Engineer: A loop arginine, one of several arginines in the site, marks the surface we are addressing on the Cd(II)/Pb(II)-responsive transcriptional regulator.

The target sequence is: MLIGELAKRTGCDTATIRFYERERLLPAPGRSEAGYRLYSQEHDTRLRFILRCRQLGMRLHEIRQLQELQTHPNRACDDIDALLERHIALVRQRITALNELEIKLHELRGCCRQKTKVGECGILTALTLPGAM

The starting nanobody is: QVQLQESGGGLVQPGGSLRLSCAASGSISSLTEMGWYRQAPGKQREQVATINRRGVTVYADSVKGRFTISRDNAKNTVYLQMNSLKPEDTAVYYCNAEKLLTSLMEEESWGQGTQVTVSS

Backbone model:
Amino acid sequence: MLIGELAKRTGCDTATIRFYERERLLPAPGRSEAGYRLYSQEHDTRLRFILRCRQLGMRLHEIRQLQELQTHPNRACDDIDALLERHIALVRQRITALNELEIKLHELRGCCRQKTKVGECGILTALTLPGAM
Amino acid sequence: QVQLQESGGGLVQPGGSLRLSCAASGSISSLTEMGWYRQAPGKQREQVATINRRGVTVYADSVKGRFTISRDNAKNTVYLQMNSLKPEDTAVYYCNAEKLLTSLMEEESWGQGTQVTVSS
Repeated sequence: MLIGELAKRTGCDTATIRFYERERLLPAPGRSEAGYRLYSQEHDTRLRFILRCRQLGMRLHEIRQLQELQTHPNRACDDIDALLERHIALVRQRITALNELEIKLHELRGCCRQKTKVGECGILTALTLPGAM
Repeated sequence: QVQLQESGGGLVQPGGSLRLSCAASGSISSLTEMGWYRQAPGKQREQVATINRRGVTVYADSVKGRFTISRDNAKNTVYLQMNSLKPEDTAVYYCNAEKLLTSLMEEESWGQGTQVTVSS
């Protein structure tokens, strides 16, 4: 299949597909007689795997580690478990940061005591003054 | 296009301390995150500590309370203070810098690695 069909099937834009190819997360595609890149079912499967990992918030080096573990099926699952536990810890820290952001947004909403002009709004004043929390 | 220069590794006794430094140069204004990773022989490279542009830090559970990551923005340098070192901390330590291009694409730069050995 050409890159446009792969993009449509997976919902991944062509620039991102080409990036994963350059980063060697995807194998090199074949070529048509006209010289176009030809992608296989293996490319579709690997791309979907990458996209699912990215949906979990994994970085590219973590995805590389998972791909390498897949090529050694006799290895103990401990390495996969350890990678996942590290990623869960990262997600927990992001949740904490988002909770703090939610609190700050509530505080900002409380800064507007009167409905006035935009230039007099306490919310905008708080965002303009970078120490004012 | 980001270059990373690491220093501060070495041999230390259990319970000892080391401070790693990583100086960044090149196209550094767009970096989103810097950090330290380590790889022991026969093991996968694992995250140790990271710090983002806003100063938010993330630590591996195995090093929490013992290691501290910090950043000197004036020097474009990231430090890893390693205290109460244990033999299991023995590894090659790599500096990493990341530039997030989109939610699905990133550029990464790695240092050459510095050996940390903890043995009696």

Analyst: Every structure and binding effect here is computed from modelled interfaces, not measured. Numbering runs sequentially along each chain rather than by an antibody scheme. Each step mutates the template, the best binder so far, and is compared with it.

Engineer: Would L104H/M105E, in CDR3, be a step backward?

Analyst: Yes, predicted binding worsens. Neither the start nor the variant can be placed reliably on the target, so contacts offer no explanation. The start remains the template.

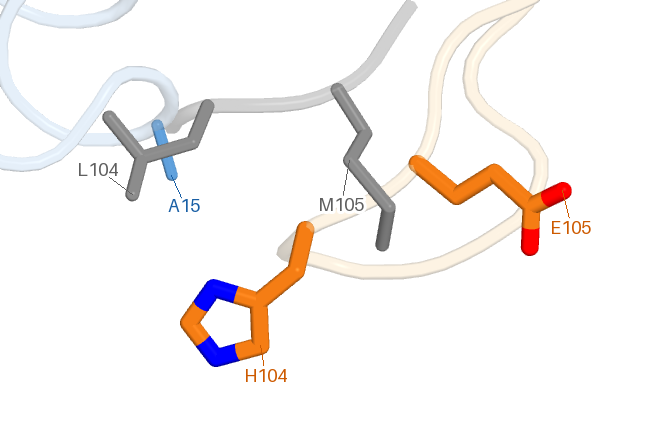
L104H/M105E near target Ala15, with the old binder overlaid on the new pose, old side chains gray, new ones orange and target residues blue. Dashes in these pictures mark polar contacts in a single prediction; only those that persist from model to model count as bonds in the text.

Engineer: Is binding impaired by V58T/E108Y, in CDR2 and CDR3?

Analyst: Yes, it is predicted to be impaired. Again there is no dependable pose to interpret, and both mutations are dropped.

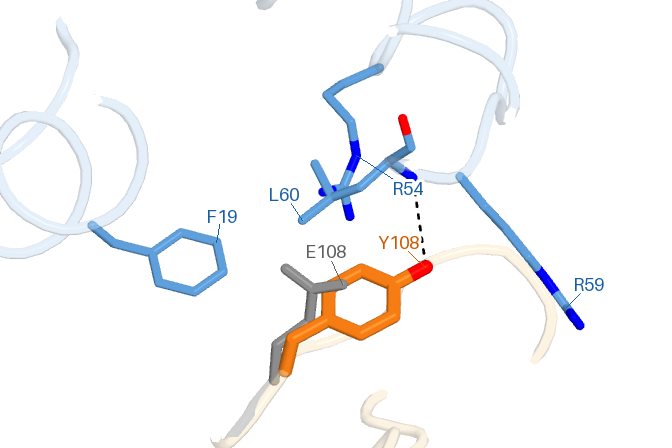
E108Y near target Phe19, Arg54, Arg59 and Leu60, with the old binder overlaid on the new pose.

Engineer: Is Y59F/L100E, in the same loops, harmful or helpful to the complex?

Analyst: Helpful, by prediction, and it becomes the template. A credible pose emerges, with a backbone hydrogen bond between binder Phe59 and target Gln93. Binder Glu100 has no consistent partner, and neither mutation can be credited alone.

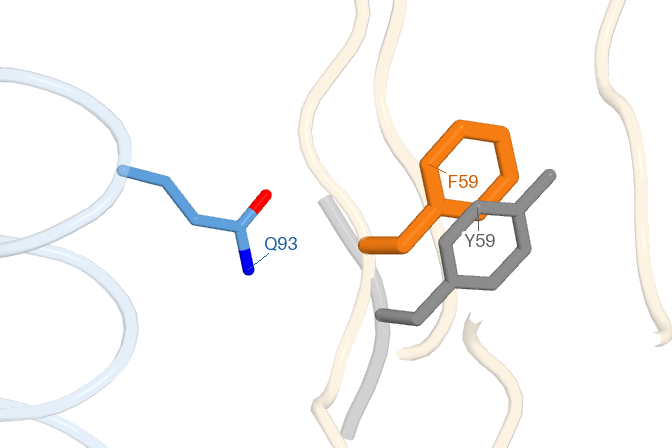
Y59F with target Gln93.

Engineer: Would F59H/E106D set this binder back?

Analyst: Yes, predicted binding worsens greatly. In the template, CDR3's Glu106 forms a salt bridge with target Arg54, lies against target Leu60 and hydrogen-bonds to its backbone. The variant has no reliable pose. Aspartate may be too short for that arrangement, although binder Phe59 is also replaced.

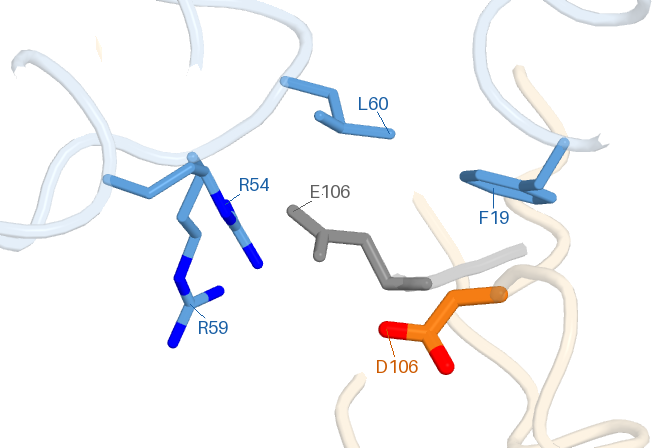
E106D overlaid on the earlier pose, with target Phe19, Arg54, Arg59 and Leu60.

Engineer: Does L104D/E106Y impair binding?

Analyst: Yes, severely, the prediction says, and the pose becomes uncertain. The template's Leu104 nestles against target Thr16, Leu51 and Arg54, with a backbone hydrogen bond to target Tyr20. Putting a charge there while removing binder Glu106's charge plausibly spoils both sets of contacts.

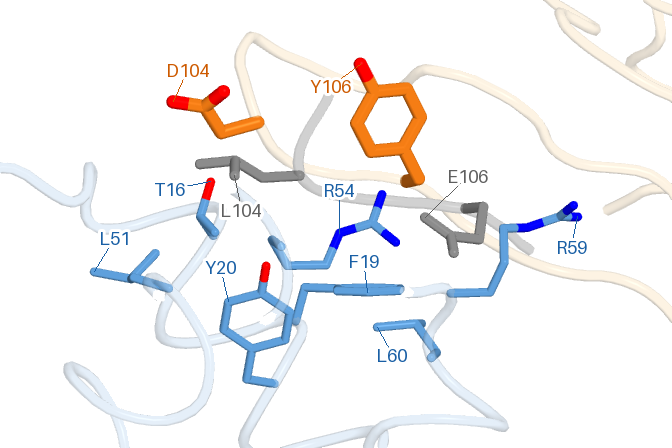
L104D/E106Y with target Thr16, Tyr20, Leu51, Arg54 and Leu60.

Engineer: Does V56I/S103H, in CDR2 and CDR3, harm or help the complex?

Analyst: It helps in the model, and both mutations are carried forward. The contacts don't show why. Neither valine nor isoleucine at binder position 56 touches the target consistently, and binder His103 only grazes target Arg54, where serine makes a backbone hydrogen bond.

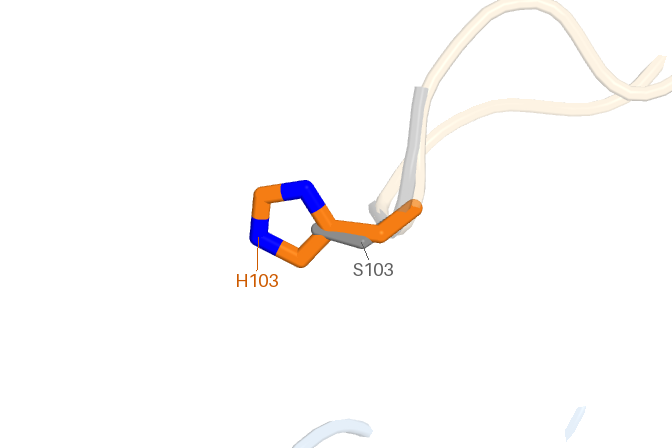
S103H, with no target residue close enough to draw.

Engineer: Would E98I, in CDR3, be a step backward?

Analyst: No, a predicted step forward, and it joins the template. Binder Glu98's salt bridge with target Arg59 gives way to isoleucine resting against that arginine, while binder Glu100 takes over the salt bridge. Arginine has a hydrocarbon stem and a charged tip, so a nonpolar neighbour plus an acid may suit it better than two acids.

Binder His103 also gains a backbone hydrogen bond to target Arg54 as binder Leu104 loses its own to that residue. The binder's Gln47 shifts from target Leu90 to Arg86, and its Glu108 loses a hydrogen bond to target His61.

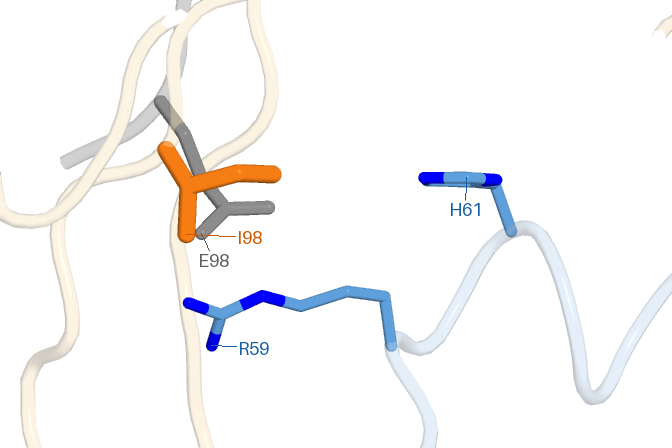
E98I with target Arg59 and His61.

Engineer: Is binding impaired by I98Q/H103Q?

Analyst: Yes, predicted binding falls sharply. Locally little seems lost: binder Gln98 still lies against target Arg59 and adds a hydrogen bond, and binder Gln103 keeps the backbone bond to target Arg54. But binder Glu100 and Glu106 both lose salt bridges with target Arg59, which may outweigh the contacts gained elsewhere.

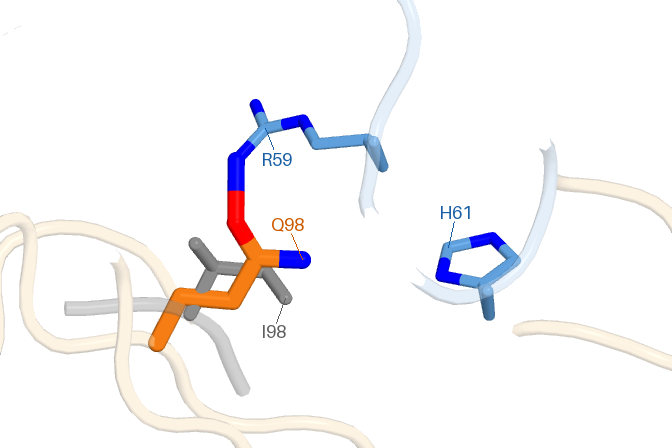
I98Q with target Arg59 and His61.

Engineer: Is I56V/E106Y harmful or helpful?

Analyst: Very harmful, as modelled, leaving no trustworthy pose. The template's Ile56 only brushes target Ala97, whereas its Glu106 pairs with target Arg54 and Arg59. Exchanging that acid for a bulky, neutral tyrosine is the likelier cause.

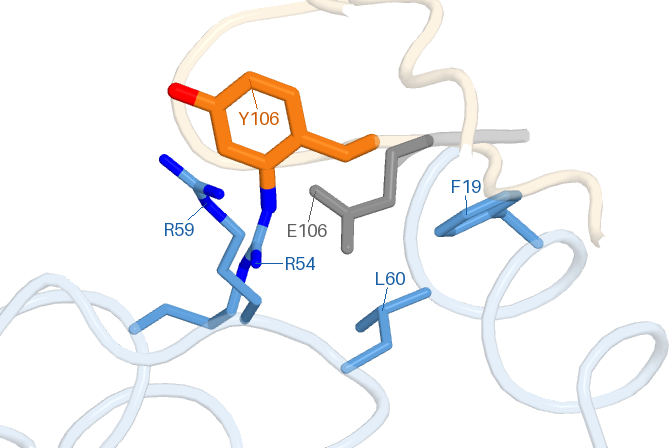
E106Y with target Phe19, Arg54, Arg59 and Leu60.

Engineer: Would the binder lose ground with E33D/F59W?

Analyst: Yes, computed binding worsens. In CDR1, Asp33 keeps glutamate's salt bridge with target Arg59. Binder Trp59 makes a backbone hydrogen bond to target Gln93, which phenylalanine now hardly reaches. Nearby packing shifts, but nothing clearly explains the loss.

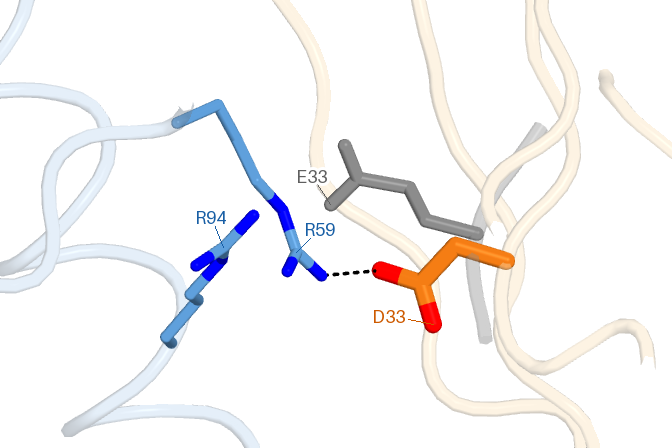
E33D with target Arg59 and Arg94.

Engineer: Does binding suffer with F59S/L104I?

Analyst: Yes, it is expected to suffer badly. Binder Ile104 retains contact with target Thr16, Tyr20 and Arg54 but loses Leu51, suggesting that leucine's shape matters as well as its hydrophobicity. Binder Ser59 makes a backbone hydrogen bond to target Gln93, though removing the aromatic ring could also carry a cost.

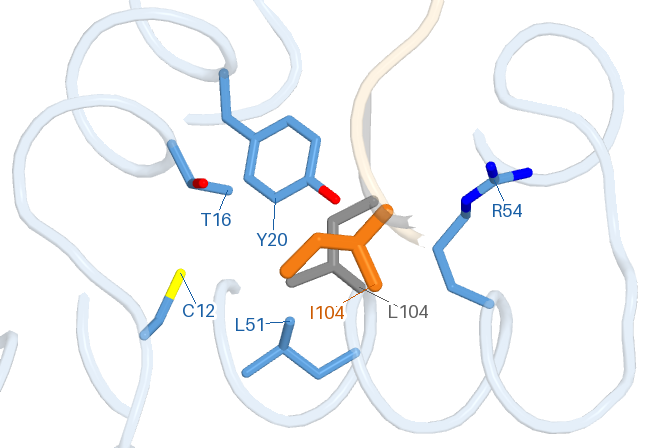
L104I with target Cys12, Thr16, Tyr20, Leu51 and Arg54.

Engineer: Does I56P/V58S harm or help the complex?

Analyst: It harms the predicted complex. The template's Val58 sits against target Leu90 and Gln93, which serine only skims, and binder Pro56 loses isoleucine's faint touch on target Ala97. Reduced nonpolar contact with this helical surface may be responsible.

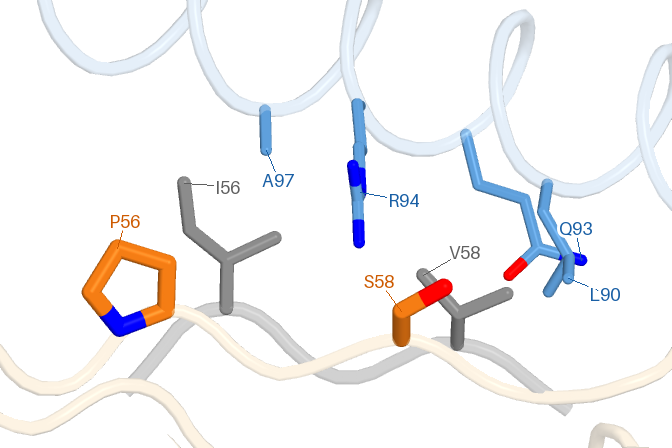
I56P/V58S with target Leu90, Gln93, Arg94 and Ala97.

Engineer: Would F59D/E106D be a step backward?

Analyst: Yes, a large one in predicted binding. Binder Asp106 keeps the salt bridges with target Arg54 and Arg59, but loses glutamate's packing against target Arg59 and Leu60 and its bond to the Leu60 backbone. Binder Glu100 loses its salt bridge too. Charge alone seems insufficient, although binder Asp59, which has no lasting target contact, may share the blame.

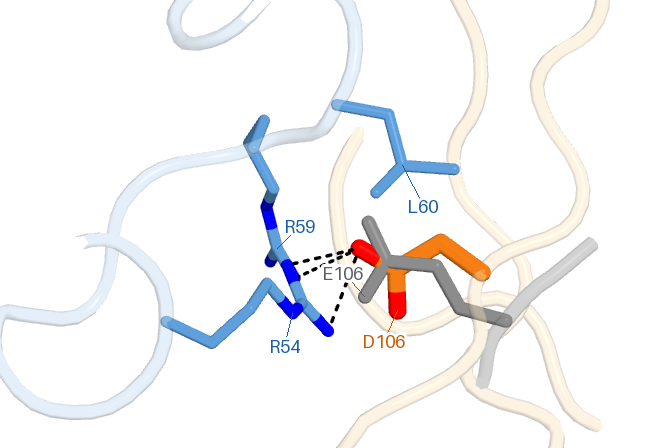
E106D with target Arg54, Arg59 and Leu60.

Engineer: Is binding impaired by T57P, in CDR2?

Analyst: No, it is predicted to be roughly preserved, and the template stays. Binder Thr57 scarcely meets target Gln93 and proline makes no stable contact, so there is probably little to lose.

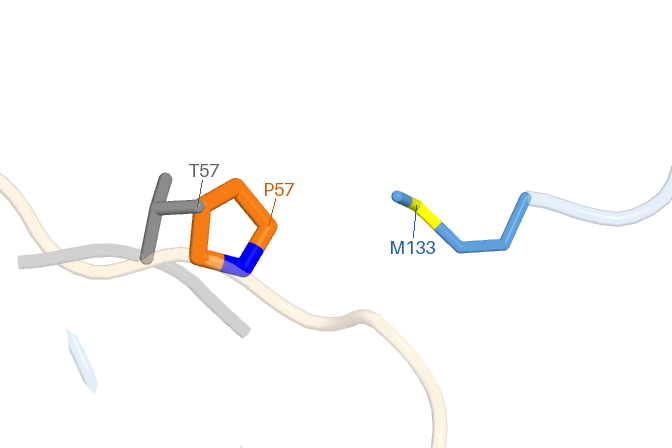
T57P with target Met133.

Engineer: Is E33D/I56F harmful or helpful?

Analyst: Harmful, by prediction. Binder Phe56 rests more fully on target Ala97 than isoleucine does, and binder Asp33 still pairs with target Arg59, so the contacts leave this unexplained. E33D also appears in an earlier loss, but neither step isolates it.

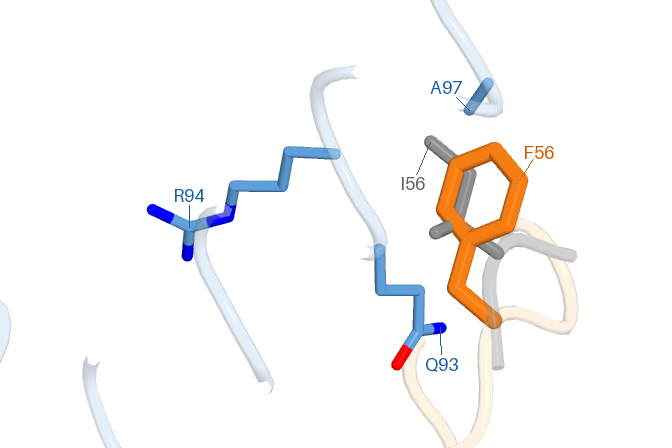
I56F with target Gln93, Arg94 and Ala97.

Engineer: Would I56V/I98G set the binder back?

Analyst: Yes, modelled binding worsens. Binder Val56 settles against target Gln93 instead of brushing Ala97. Binder Gly98 gives up most of isoleucine's contact with target Arg59, and binder Glu100 loses its salt bridge there. New polar contacts with target Arg59 and Arg86 apparently do not compensate.

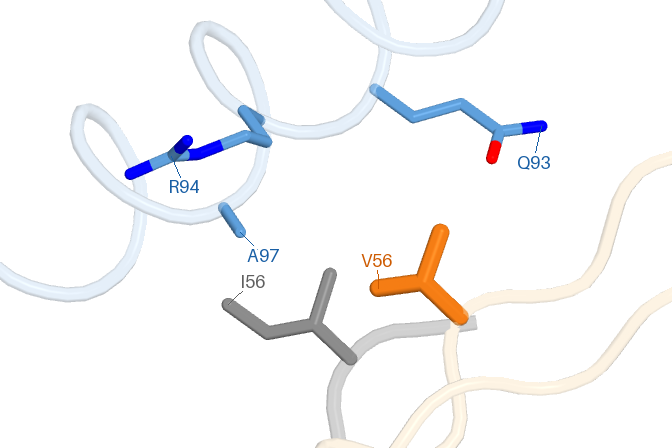
I56V with target Gln93, Arg94 and Ala97.

Engineer: Which design is best overall?

Analyst: The one carrying V56I/Y59F/E98I/L100E/S103H. It is predicted to bind far better than the start, with moderate confidence in its interface.

Its sequence is: QVQLQESGGGLVQPGGSLRLSCAASGSISSLTEMGWYRQAPGKQREQVATINRRGITVFADSVKGRFTISRDNAKNTVYLQMNSLKPEDTAVYYCNAIKELTHLMEEESWGQGTQVTVSS

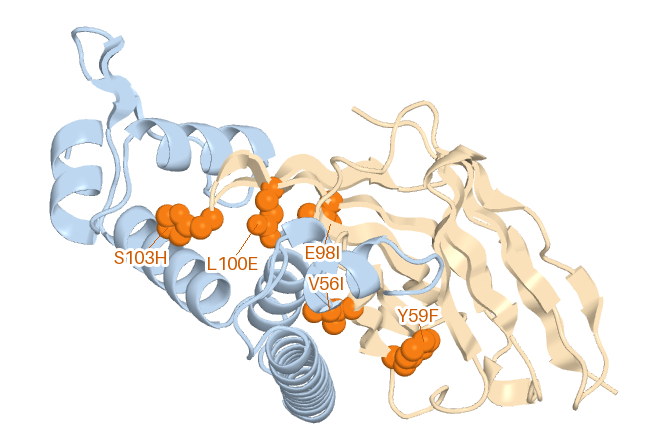
The final complex, with the target pale blue, the binder pale orange and side chains that differ from the start as orange spheres.

Engineer: What does this target want from a binder?

Analyst: The predictions favor acids combined with close packing around its arginines. Target Arg59 pairs with binder Glu33, Glu100 and Glu106 and lies against binder Ile98, the only mutation shown to help on its own. Binder Glu106 also reaches target Arg54 and Leu60.

They also favor nonpolar side chains against the helices: binder Leu104 on target Thr16, Leu51 and Arg54, binder Met105 on target Thr16 and Phe19, and binder Val58 on target Leu90 and Gln93. The binder's aromatic framework residues Tyr37 and Trp110 contact target His61, as does its Glu108, which also pairs with target Arg64.

On the binder, the predictions argue against shortening Glu33, shortening or neutralizing Glu106, reshaping or charging Leu104, and making Val58 or Ile98 smaller or polar. Each of those warnings rests on paired mutations, so it remains an inference.